Editing a minibinder against ribose 1,5-bisphosphate phosphokinase

The target was ribose 1,5-bisphosphate phosphokinase from Alcaligenaceae.

Target sequence: MMGGQLIYLVGPSGSGKDSILRELSVQMPNQYRVMKRVVTRCHGLDVDDEELISESEFQRLESETAFALVWRANGLAYGIKKELDQHLHNGELVFVNGSREYWPQVIEKYPQAILVLVQTPNELLSQRLLARGRETVEEIELRLERNHLMAQELRHQVDSLGFDFWLIDNSGDLSDTVDSLRQKLLALGYV

Starting binder: MTVQERVYERVFDLVEREFGPFKVVNLAEEFLIFVDEDGDVYLAFINYDPRTDEVSTRTFKVRRR

Backbone model:
Amino acid sequence: MMGGQLIYLVGPSGSGKDSILRELSVQMPNQYRVMKRVVTRCHGLDVDDEELISESEFQRLESETAFALVWRANGLAYGIKKELDQHLHNGELVFVNGSREYWPQVIEKYPQAILVLVQTPNELLSQRLLARGRETVEEIELRLERNHLMAQELRHQVDSLGFDFWLIDNSGDLSDTVDSLRQKLLALGYV
Amino acid sequence: MTVQERVYERVFDLVEREFGPFKVVNLAEEFLIFVDEDGDVYLAFINYDPRTDEVSTRTFKVRRR
Repeated sequence: MMGGQLIYLVGPSGSGKDSILRELSVQMPNQYRVMKRVVTRCHGLDVDDEELISESEFQRLESETAFALVWRANGLAYGIKKELDQHLHNGELVFVNGSREYWPQVIEKYPQAILVLVQTPNELLSQRLLARGRETVEEIELRLERNHLMAQELRHQVDSLGFDFWLIDNSGDLSDTVDSLRQKLLALGYV
Repeated sequence: MTVQERVYERVFDLVEREFGPFKVVNLAEEFLIFVDEDGDVYLAFINYDPRTDEVSTRTFKVRRR
């Protein structure tokens, strides 16, 4: 019996994760859920995706096994409440905006989770190969061109084989990025 | 050589030492996706501490669904 689908979204703060989720909510209203993060941040700003509590309250909830996921970063504690399990049992598509360092614990607990990596990549390998080699400039350029073509081929292969992560390139228009994510979500069959 | 170039060079050294020859699938500031000689795909998260200038990686083998 198919259960729900956990989508574990990671990327640096400058990658546009929040903008992607905001636009996705416009395009797919009520078709997925984003779990709130319970956070021990002590300055109370209104944040739509977070519930701010004290460290002592966090520890109390933790001792009561109220969280499905718990991690610590930058002196703060983060939790996802165990209602996550009920949402997944109910067949829902559920997003968690989480820490990349916690992914191993997520996949261990939720083996069917999909990791979504948001990026704005553009690094070339030329300077690294020049630093390493005694190759001529022409030989280095040919190697870089070949590796780039192979990297593109392998990236395409990874996306098409259904590995347990998705790579989302947010270097272009936001609408194209969100459309790509939406198509992958629709292909899962939850909406 | 820029800081990010040193980071990438260190990452490539770490990956080659542990996994042998590899091919880059995707290289971003905070992660590397690569394939080893056996065709296994890996995701390596890149950690750089600017206070100590130290680079480390945490690498996972990507599972096929």

All structures and outcomes here were predicted by computation, and none was measured experimentally.

1. With p.Leu27Ile, p.Phe31Gln and p.Arg64Asp, the binder scored below the starting design and could not be placed reliably. Binder Leu27 had rested against target Leu125, Phe31 against Leu117, Gln119 and Leu167, and Arg64 against Phe163. Polar glutamine may have suited the leucine-rich patch poorly. The start remained the working design.

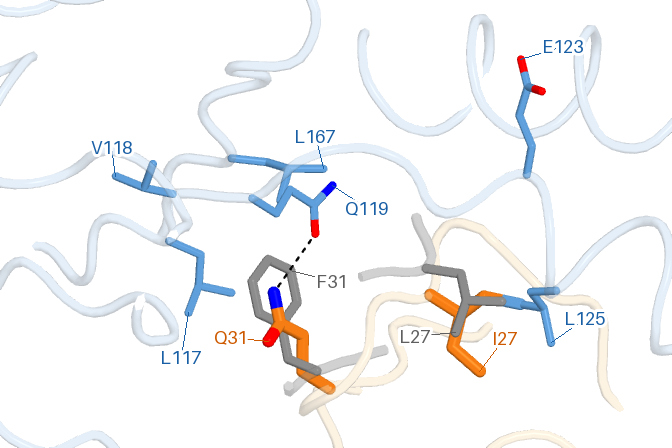
Edits p.Phe31Gln and p.Leu27Ile near target Leu117, Gln119, Leu125 and Leu167, with old side chains gray, new ones orange and target residues blue. Throughout, dashed lines are the polar contacts of just the one model drawn; some don't hold up in repeat predictions, and the text doesn't count them.

2. The edits p.Tyr8Phe, p.Phe12Leu and p.Asn47Asp scored level with the working design and were not kept. In the binder's helix, Phe8 gained contact with target Leu129, while Leu12 lost phenylalanine's hold on Arg128. Binder Asp47 turned a hydrogen bond with target Arg100 into a salt bridge, but sat near the like-charged Glu101. Gains and losses may have cancelled.

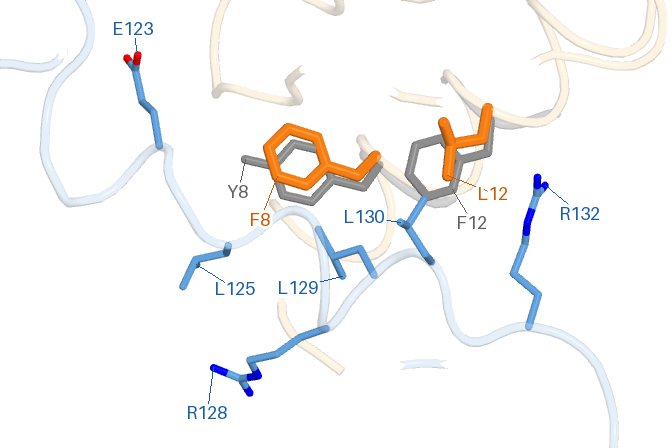
Edits p.Tyr8Phe and p.Phe12Leu beside target Arg128, Leu129 and Arg132.

3. Together, p.Glu5Asn, p.Tyr8Asn and p.Phe31Lys underperformed in silico and were dropped. No dependable binding mode emerged. The binder's helix residues Glu5 and Tyr8 had touched target Gln127 and, faintly, Arg128. Replacing the strand residue Phe31 seemed the likelier problem, since it put a charge where a ring had covered target leucines.

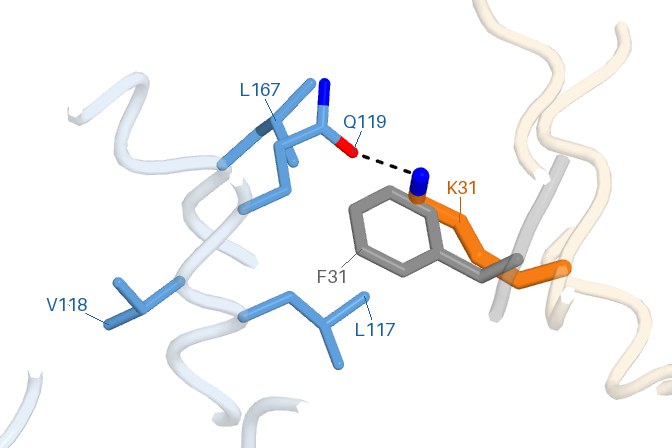
Edit p.Phe31Lys with target Leu117, Gln119 and Leu167.

4. The pair p.Val24Ala and p.Ile33Lys scored below the working design and was discarded. The binder's placement became uncertain. Its Val24 had only grazed target Leu125 and Ala151, whereas Ile33 had lain against Phe165, a nonpolar surface where lysine would probably be costly to bury.

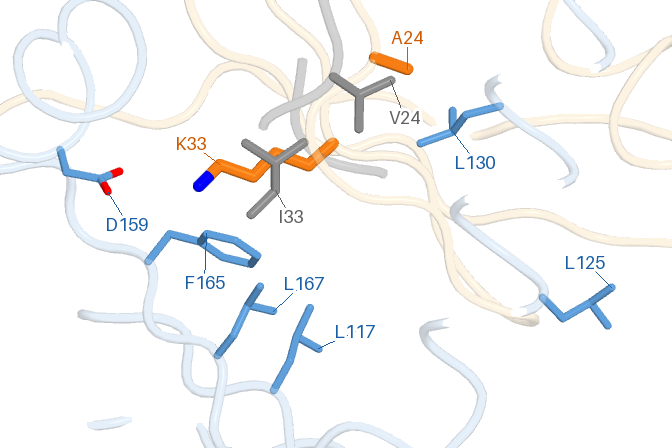
Edits p.Ile33Lys and p.Val24Ala among target Leu117, Leu125, Leu130 and Phe165.

5. A variant carrying p.Leu27Tyr and p.Arg63Leu also underperformed in silico and was set aside. It had no trustworthy pose. Binder Leu27 had met target Leu125, while Arg63, in the tail, had contacted Ile107, hydrogen-bonded to the Pro111 backbone and held Asp164 by backbone pairing and a salt bridge. Leucine cannot supply those polar side-chain interactions, which may explain the drop.

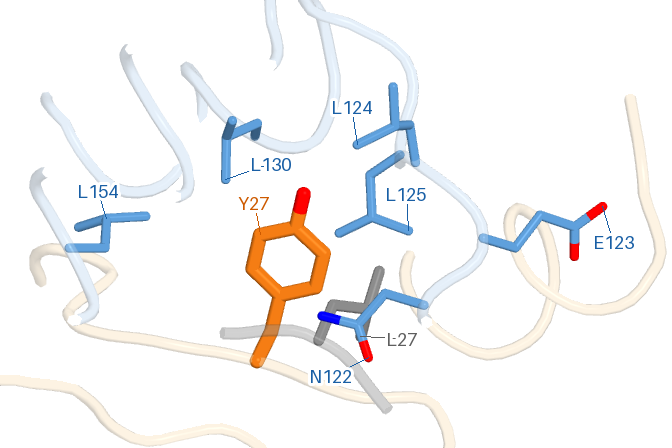
Edit p.Leu27Tyr near target Asn122, Leu125 and Leu130.

6. Combining p.Lys23Met, p.Phe31Leu and p.Leu43Arg scored far below the working design, which stayed in place. Again the complex could not be modelled with confidence. Binder Lys23 had been marginal, but Phe31 and Leu43, on neighbouring strands, had both covered target Leu117. Removing the ring and adding a charge there plausibly disrupted a hydrophobic core.

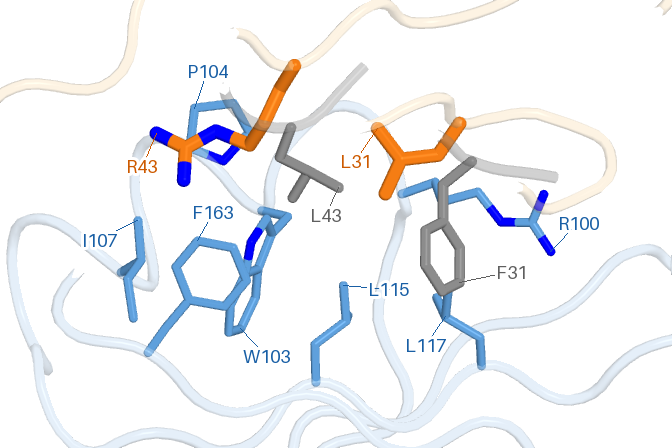
Edits p.Phe31Leu and p.Leu43Arg around target Arg100, Leu115 and Leu117.

7. The set p.Tyr8Thr, p.Ala28Pro and p.Arg64Lys scored about even with the working design and was not adopted. Binder positions 8 and 28 gave up only faint contacts with target Arg128 and Gln119. In the tail, Lys64 lay against target Phe163 as arginine had, presumably through a similar aliphatic stem.

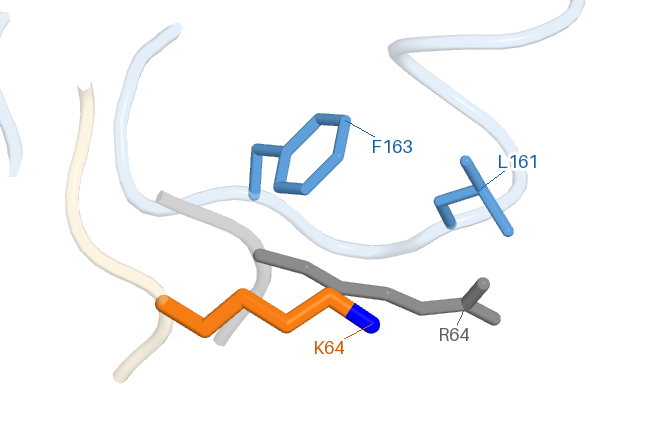
Edit p.Arg64Lys beside target Leu161 and Phe163.

8. With p.Glu30Trp, p.Leu43Val and p.Val62Gly, the binder scored far above the start and became the working design. Its loop residue Glu30 had touched target Pro12 and formed a salt bridge with Arg100. Trp30 gave up that bridge but kept the backbone hydrogen bond to Arg100 and spread across Val10, Gly11, Pro12, Arg100 and Leu117. Binder Val43 added target Phe165 to its Leu117 contact, while Gly62 largely withdrew from Phe163 and Phe165. Burial of the broad indole ring was an attractive explanation, although no edit was tested alone.

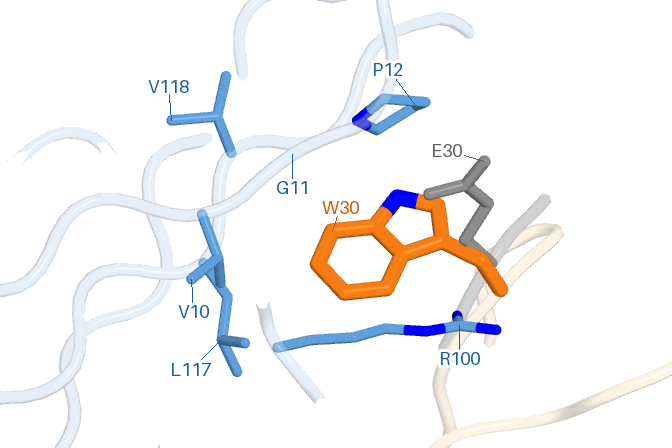
Edit p.Glu30Trp against target Val10, Gly11, Pro12, Arg100 and Leu117.

9. The edits p.Asn26Lys and p.Ile46Tyr underperformed the new working design in silico and were dropped. Binder Asn26 had hydrogen-bonded to target Gln119 and Arg155; lysine merely leaned on Gln119 and Leu167. Binder positions 46 and 30 both lost their backbone hydrogen bonds to target Arg100. The combined loss of polar anchors probably mattered.

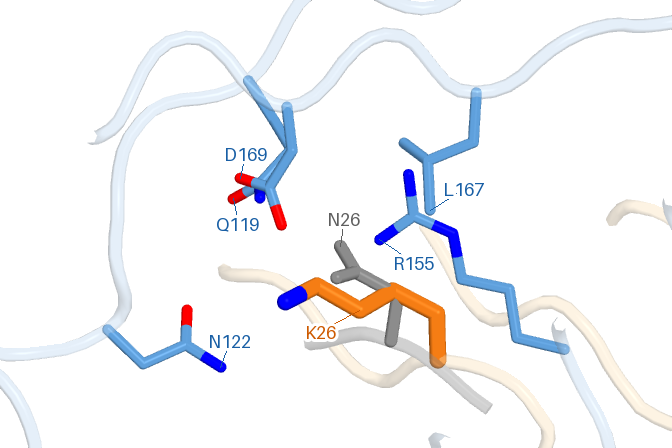
Edit p.Asn26Lys near target Gln119, Arg155 and Leu167.

10. Introducing p.Leu27Phe and p.Asn47His left the design scoring about the same, and neither was kept. Binder Phe27 exchanged leucine's packing against target Ser126 for a backbone hydrogen bond to it. Binder His47 and the Trp30 backbone lost their hydrogen bonds to target Arg100, suggesting that these were dispensable or compensated.

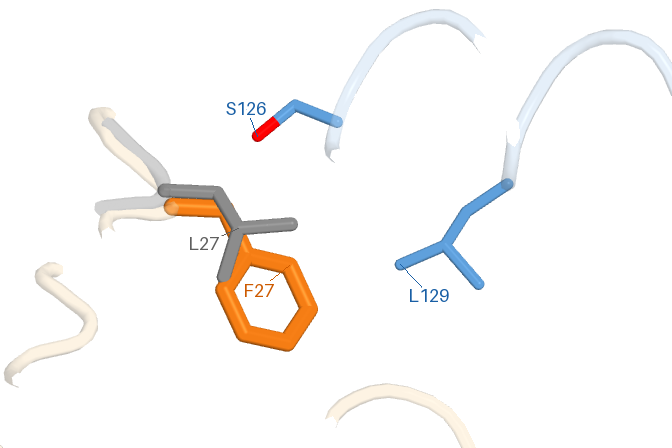
Edit p.Leu27Phe beside target Ser126 and Leu129.

11. The pair p.Val43Leu and p.Arg64Met scored below the working design and was rejected. Binder Leu43 touched target Leu117 and Phe165 just as valine had, but nearby Val41 lost Phe165, perhaps through crowding. Binder Met64 kept target Phe163 and lost Leu161. These small shifts did not reveal which edit was responsible.

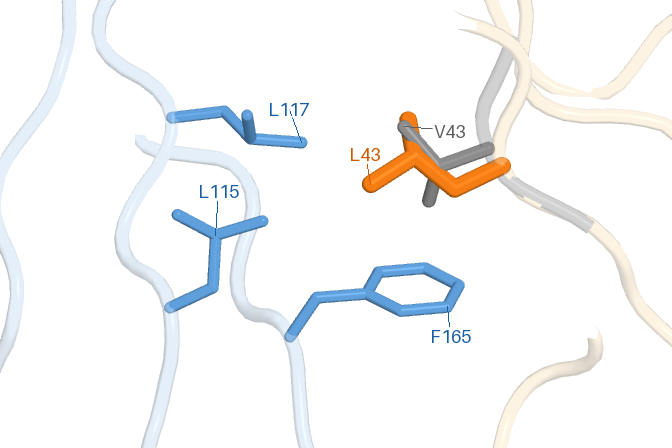
Edit p.Val43Leu with target Leu115, Leu117 and Phe165.

12. A variant with p.Arg58Met and p.Phe60Tyr outperformed the working design in silico and replaced it. On the binder's last strand, Arg58 had only brushed target Glu101 and Pro104, whereas Met58 settled against both. Binder Tyr60 kept target Trp103, traded Pro104 for Ile107 and hydrogen-bonded to Asp164, which phenylalanine's side chain could not do. Either edit may have supplied the gain, which came despite the loss of binder Trp30's backbone bond to target Arg100.

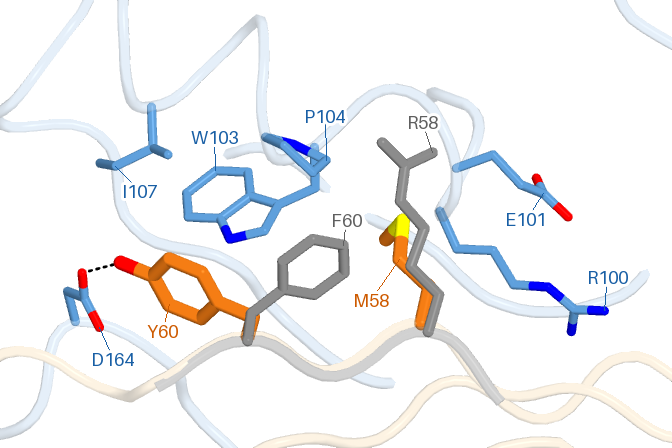
Edits p.Phe60Tyr and p.Arg58Met facing target Glu101, Trp103, Pro104, Ile107 and Asp164.

13. Applied together, p.Val25Leu, p.Asn26Phe and p.Trp30Asp scored below the working design and were discarded. Binder Leu25 loosened from target Leu154, Arg155 and Val158, and Phe26 replaced hydrogen bonds with nonpolar contact. Binder Asp30 restored a salt bridge to target Arg100 and hydrogen-bonded to Gln119, but abandoned the surface around Val10, Pro12 and Leu117. As in round 8, the result was consistent with burial being worth more than charge pairing here.

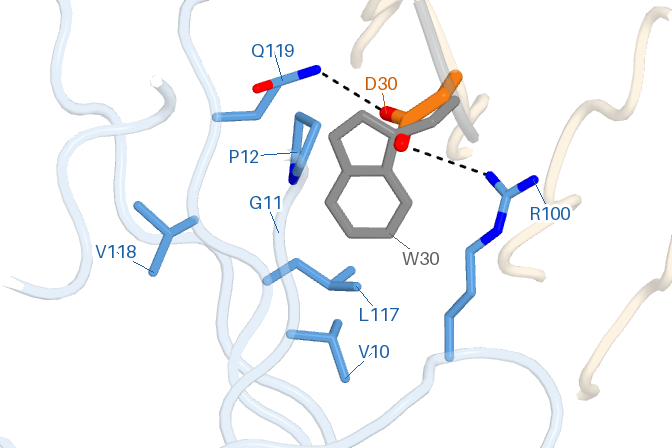
Edit p.Trp30Asp near target Val10, Pro12, Arg100, Leu117 and Gln119.

14. The edits p.Glu5Asn and p.Ile46Thr scored on a par with the working design and were not retained. Binder position 5 moved from target Leu125 to Gln127. Binder Thr46 preserved the hydrogen bond to target Arg100, which used the binder's backbone and so need not depend on isoleucine.

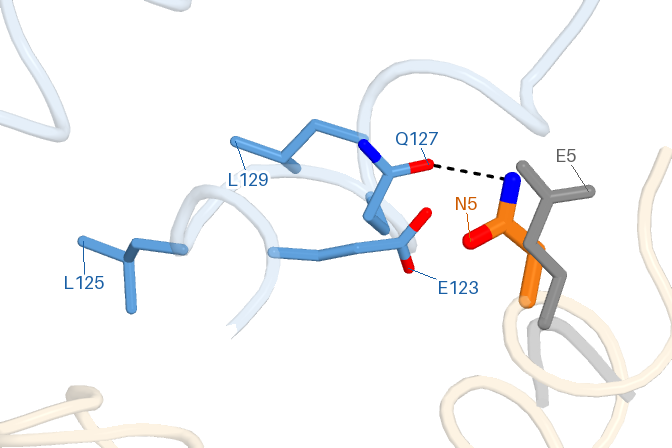
Edit p.Glu5Asn near target Leu125 and Gln127.

15. With p.Glu5Asp and p.Val43Glu, the design scored far below the working design and was dropped. Binder Asp5 left target Leu125 and scarcely reached Arg128. Binder Glu43 kept target Phe165 but lost Leu117 and brought its carboxylate near Asp164. Since position 5 had just tolerated asparagine, charge burial and repulsion at position 43 were the likelier causes.

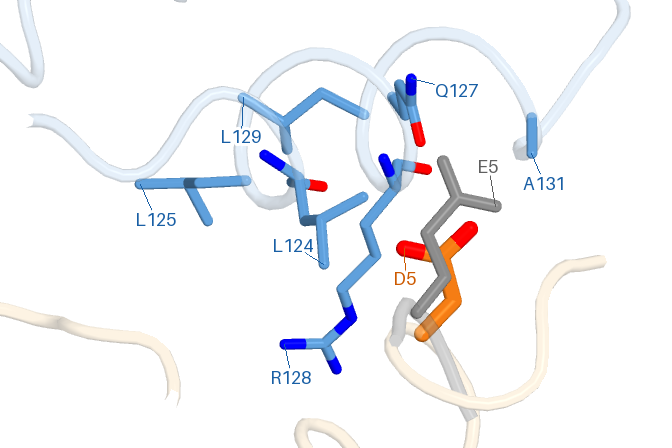
Edit p.Glu5Asp near target Leu125, Gln127 and Arg128.

16. The combination p.Leu27Phe, p.Arg63Glu and p.Arg64Tyr underperformed by a wide margin in silico and was rejected. The binder shifted on the target: its Glu63 paired with the backbones of Phe163 and Phe165 instead of Asp164, and its Tyr64 moved to Phe165 and Leu167. Binder Phe27 found target Gln119, Asn122 and Leu125, while Val25 lost Leu154 and Arg155. Phe27 had been tolerated in round 10, so suspicion fell on the tail edits and the altered register.

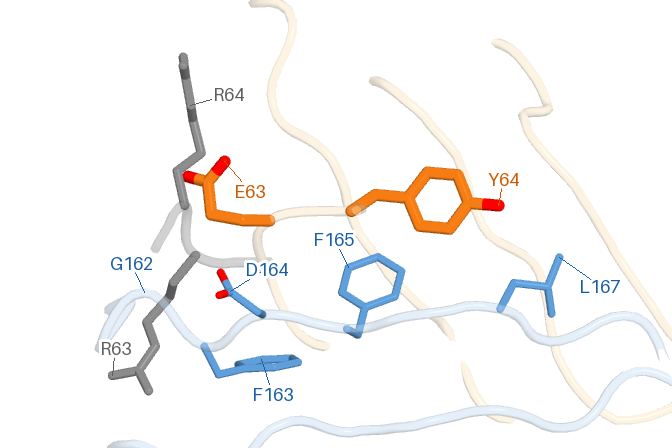
Edits p.Arg63Glu and p.Arg64Tyr along target Phe163, Asp164, Phe165 and Leu167, with the old binder laid onto the new pose.

17. The pair p.Tyr60Met and p.Arg63Glu scored below the working design and was not kept. Binder Met60 touched target Trp103 and Pro104 but lost Ile107 and the hydrogen bond to Asp164. Binder Glu63 retained its backbone bonds to target Asp164, yet no longer rested against that residue or Ile107. Both edits thus seemed to weaken the same patch.

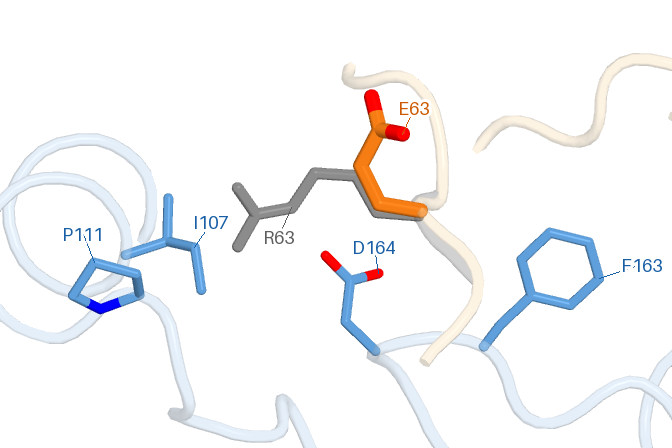
Edit p.Arg63Glu near target Ile107, Pro111, Phe163 and Asp164.

18. The edits p.Val25Ile and p.Val43Ala underperformed in silico, leaving the working design unchanged. Binder Ile25 matched valine's contacts with target Leu154, Arg155 and Val158, although Lys23 lost Leu154. Binder Ala43 kept target Phe165 but no longer reached Leu117, probably leaving the core underfilled.

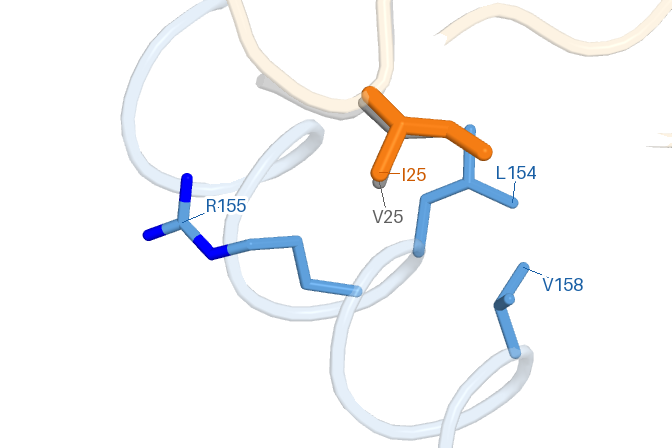
Edit p.Val25Ile against target Leu154, Arg155 and Val158.

The best design was that of round 12, carrying p.Glu30Trp, p.Leu43Val, p.Arg58Met, p.Phe60Tyr and p.Val62Gly. It scored far above the start, and its interface was predicted with confidence.

Final binder: MTVQERVYERVFDLVEREFGPFKVVNLAEWFLIFVDEDGDVYVAFINYDPRTDEVSTMTYKGRRR

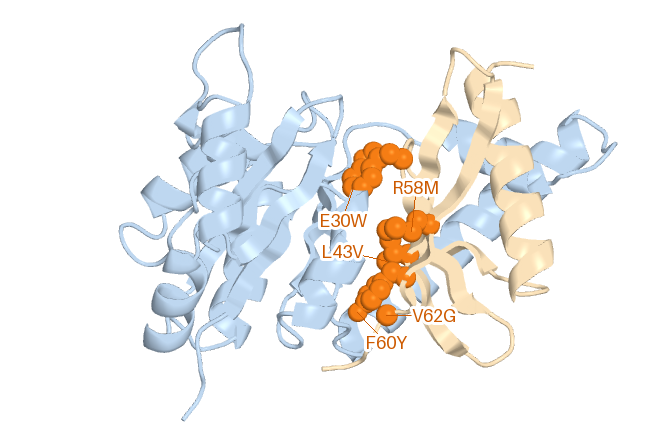
The whole final complex, with the target pale blue, the binder pale orange and side chains that differ from the start shown as orange spheres.

Although edits were always tested in groups, the predictions favored a hydrophobic binder sheet over target Leu117, Phe163, Phe165 and Leu167. That meant an aromatic ring at binder position 31, nonpolar Ile33, Val41 and Phe45, and a compact valine at 43. Beside this core, they favored tryptophan at 30 against target Val10 to Pro12, valine at 25 against Leu154 and Val158, and methionine at 58 against Glu101 and Pro104.

Around the rim, the predictions favored binder Asn26 hydrogen-bonding to target Gln119 and Arg155, the backbone at 46 bonding to Arg100, and Tyr60 and Arg63 engaging Ile107 and Asp164. Binder positions 8, 12 and 47 appeared more forgiving. The changes to avoid were charges at binder positions 31, 33 and 43, acids near target Asp164, and giving up the tryptophan's buried surface for a salt bridge to target Arg100.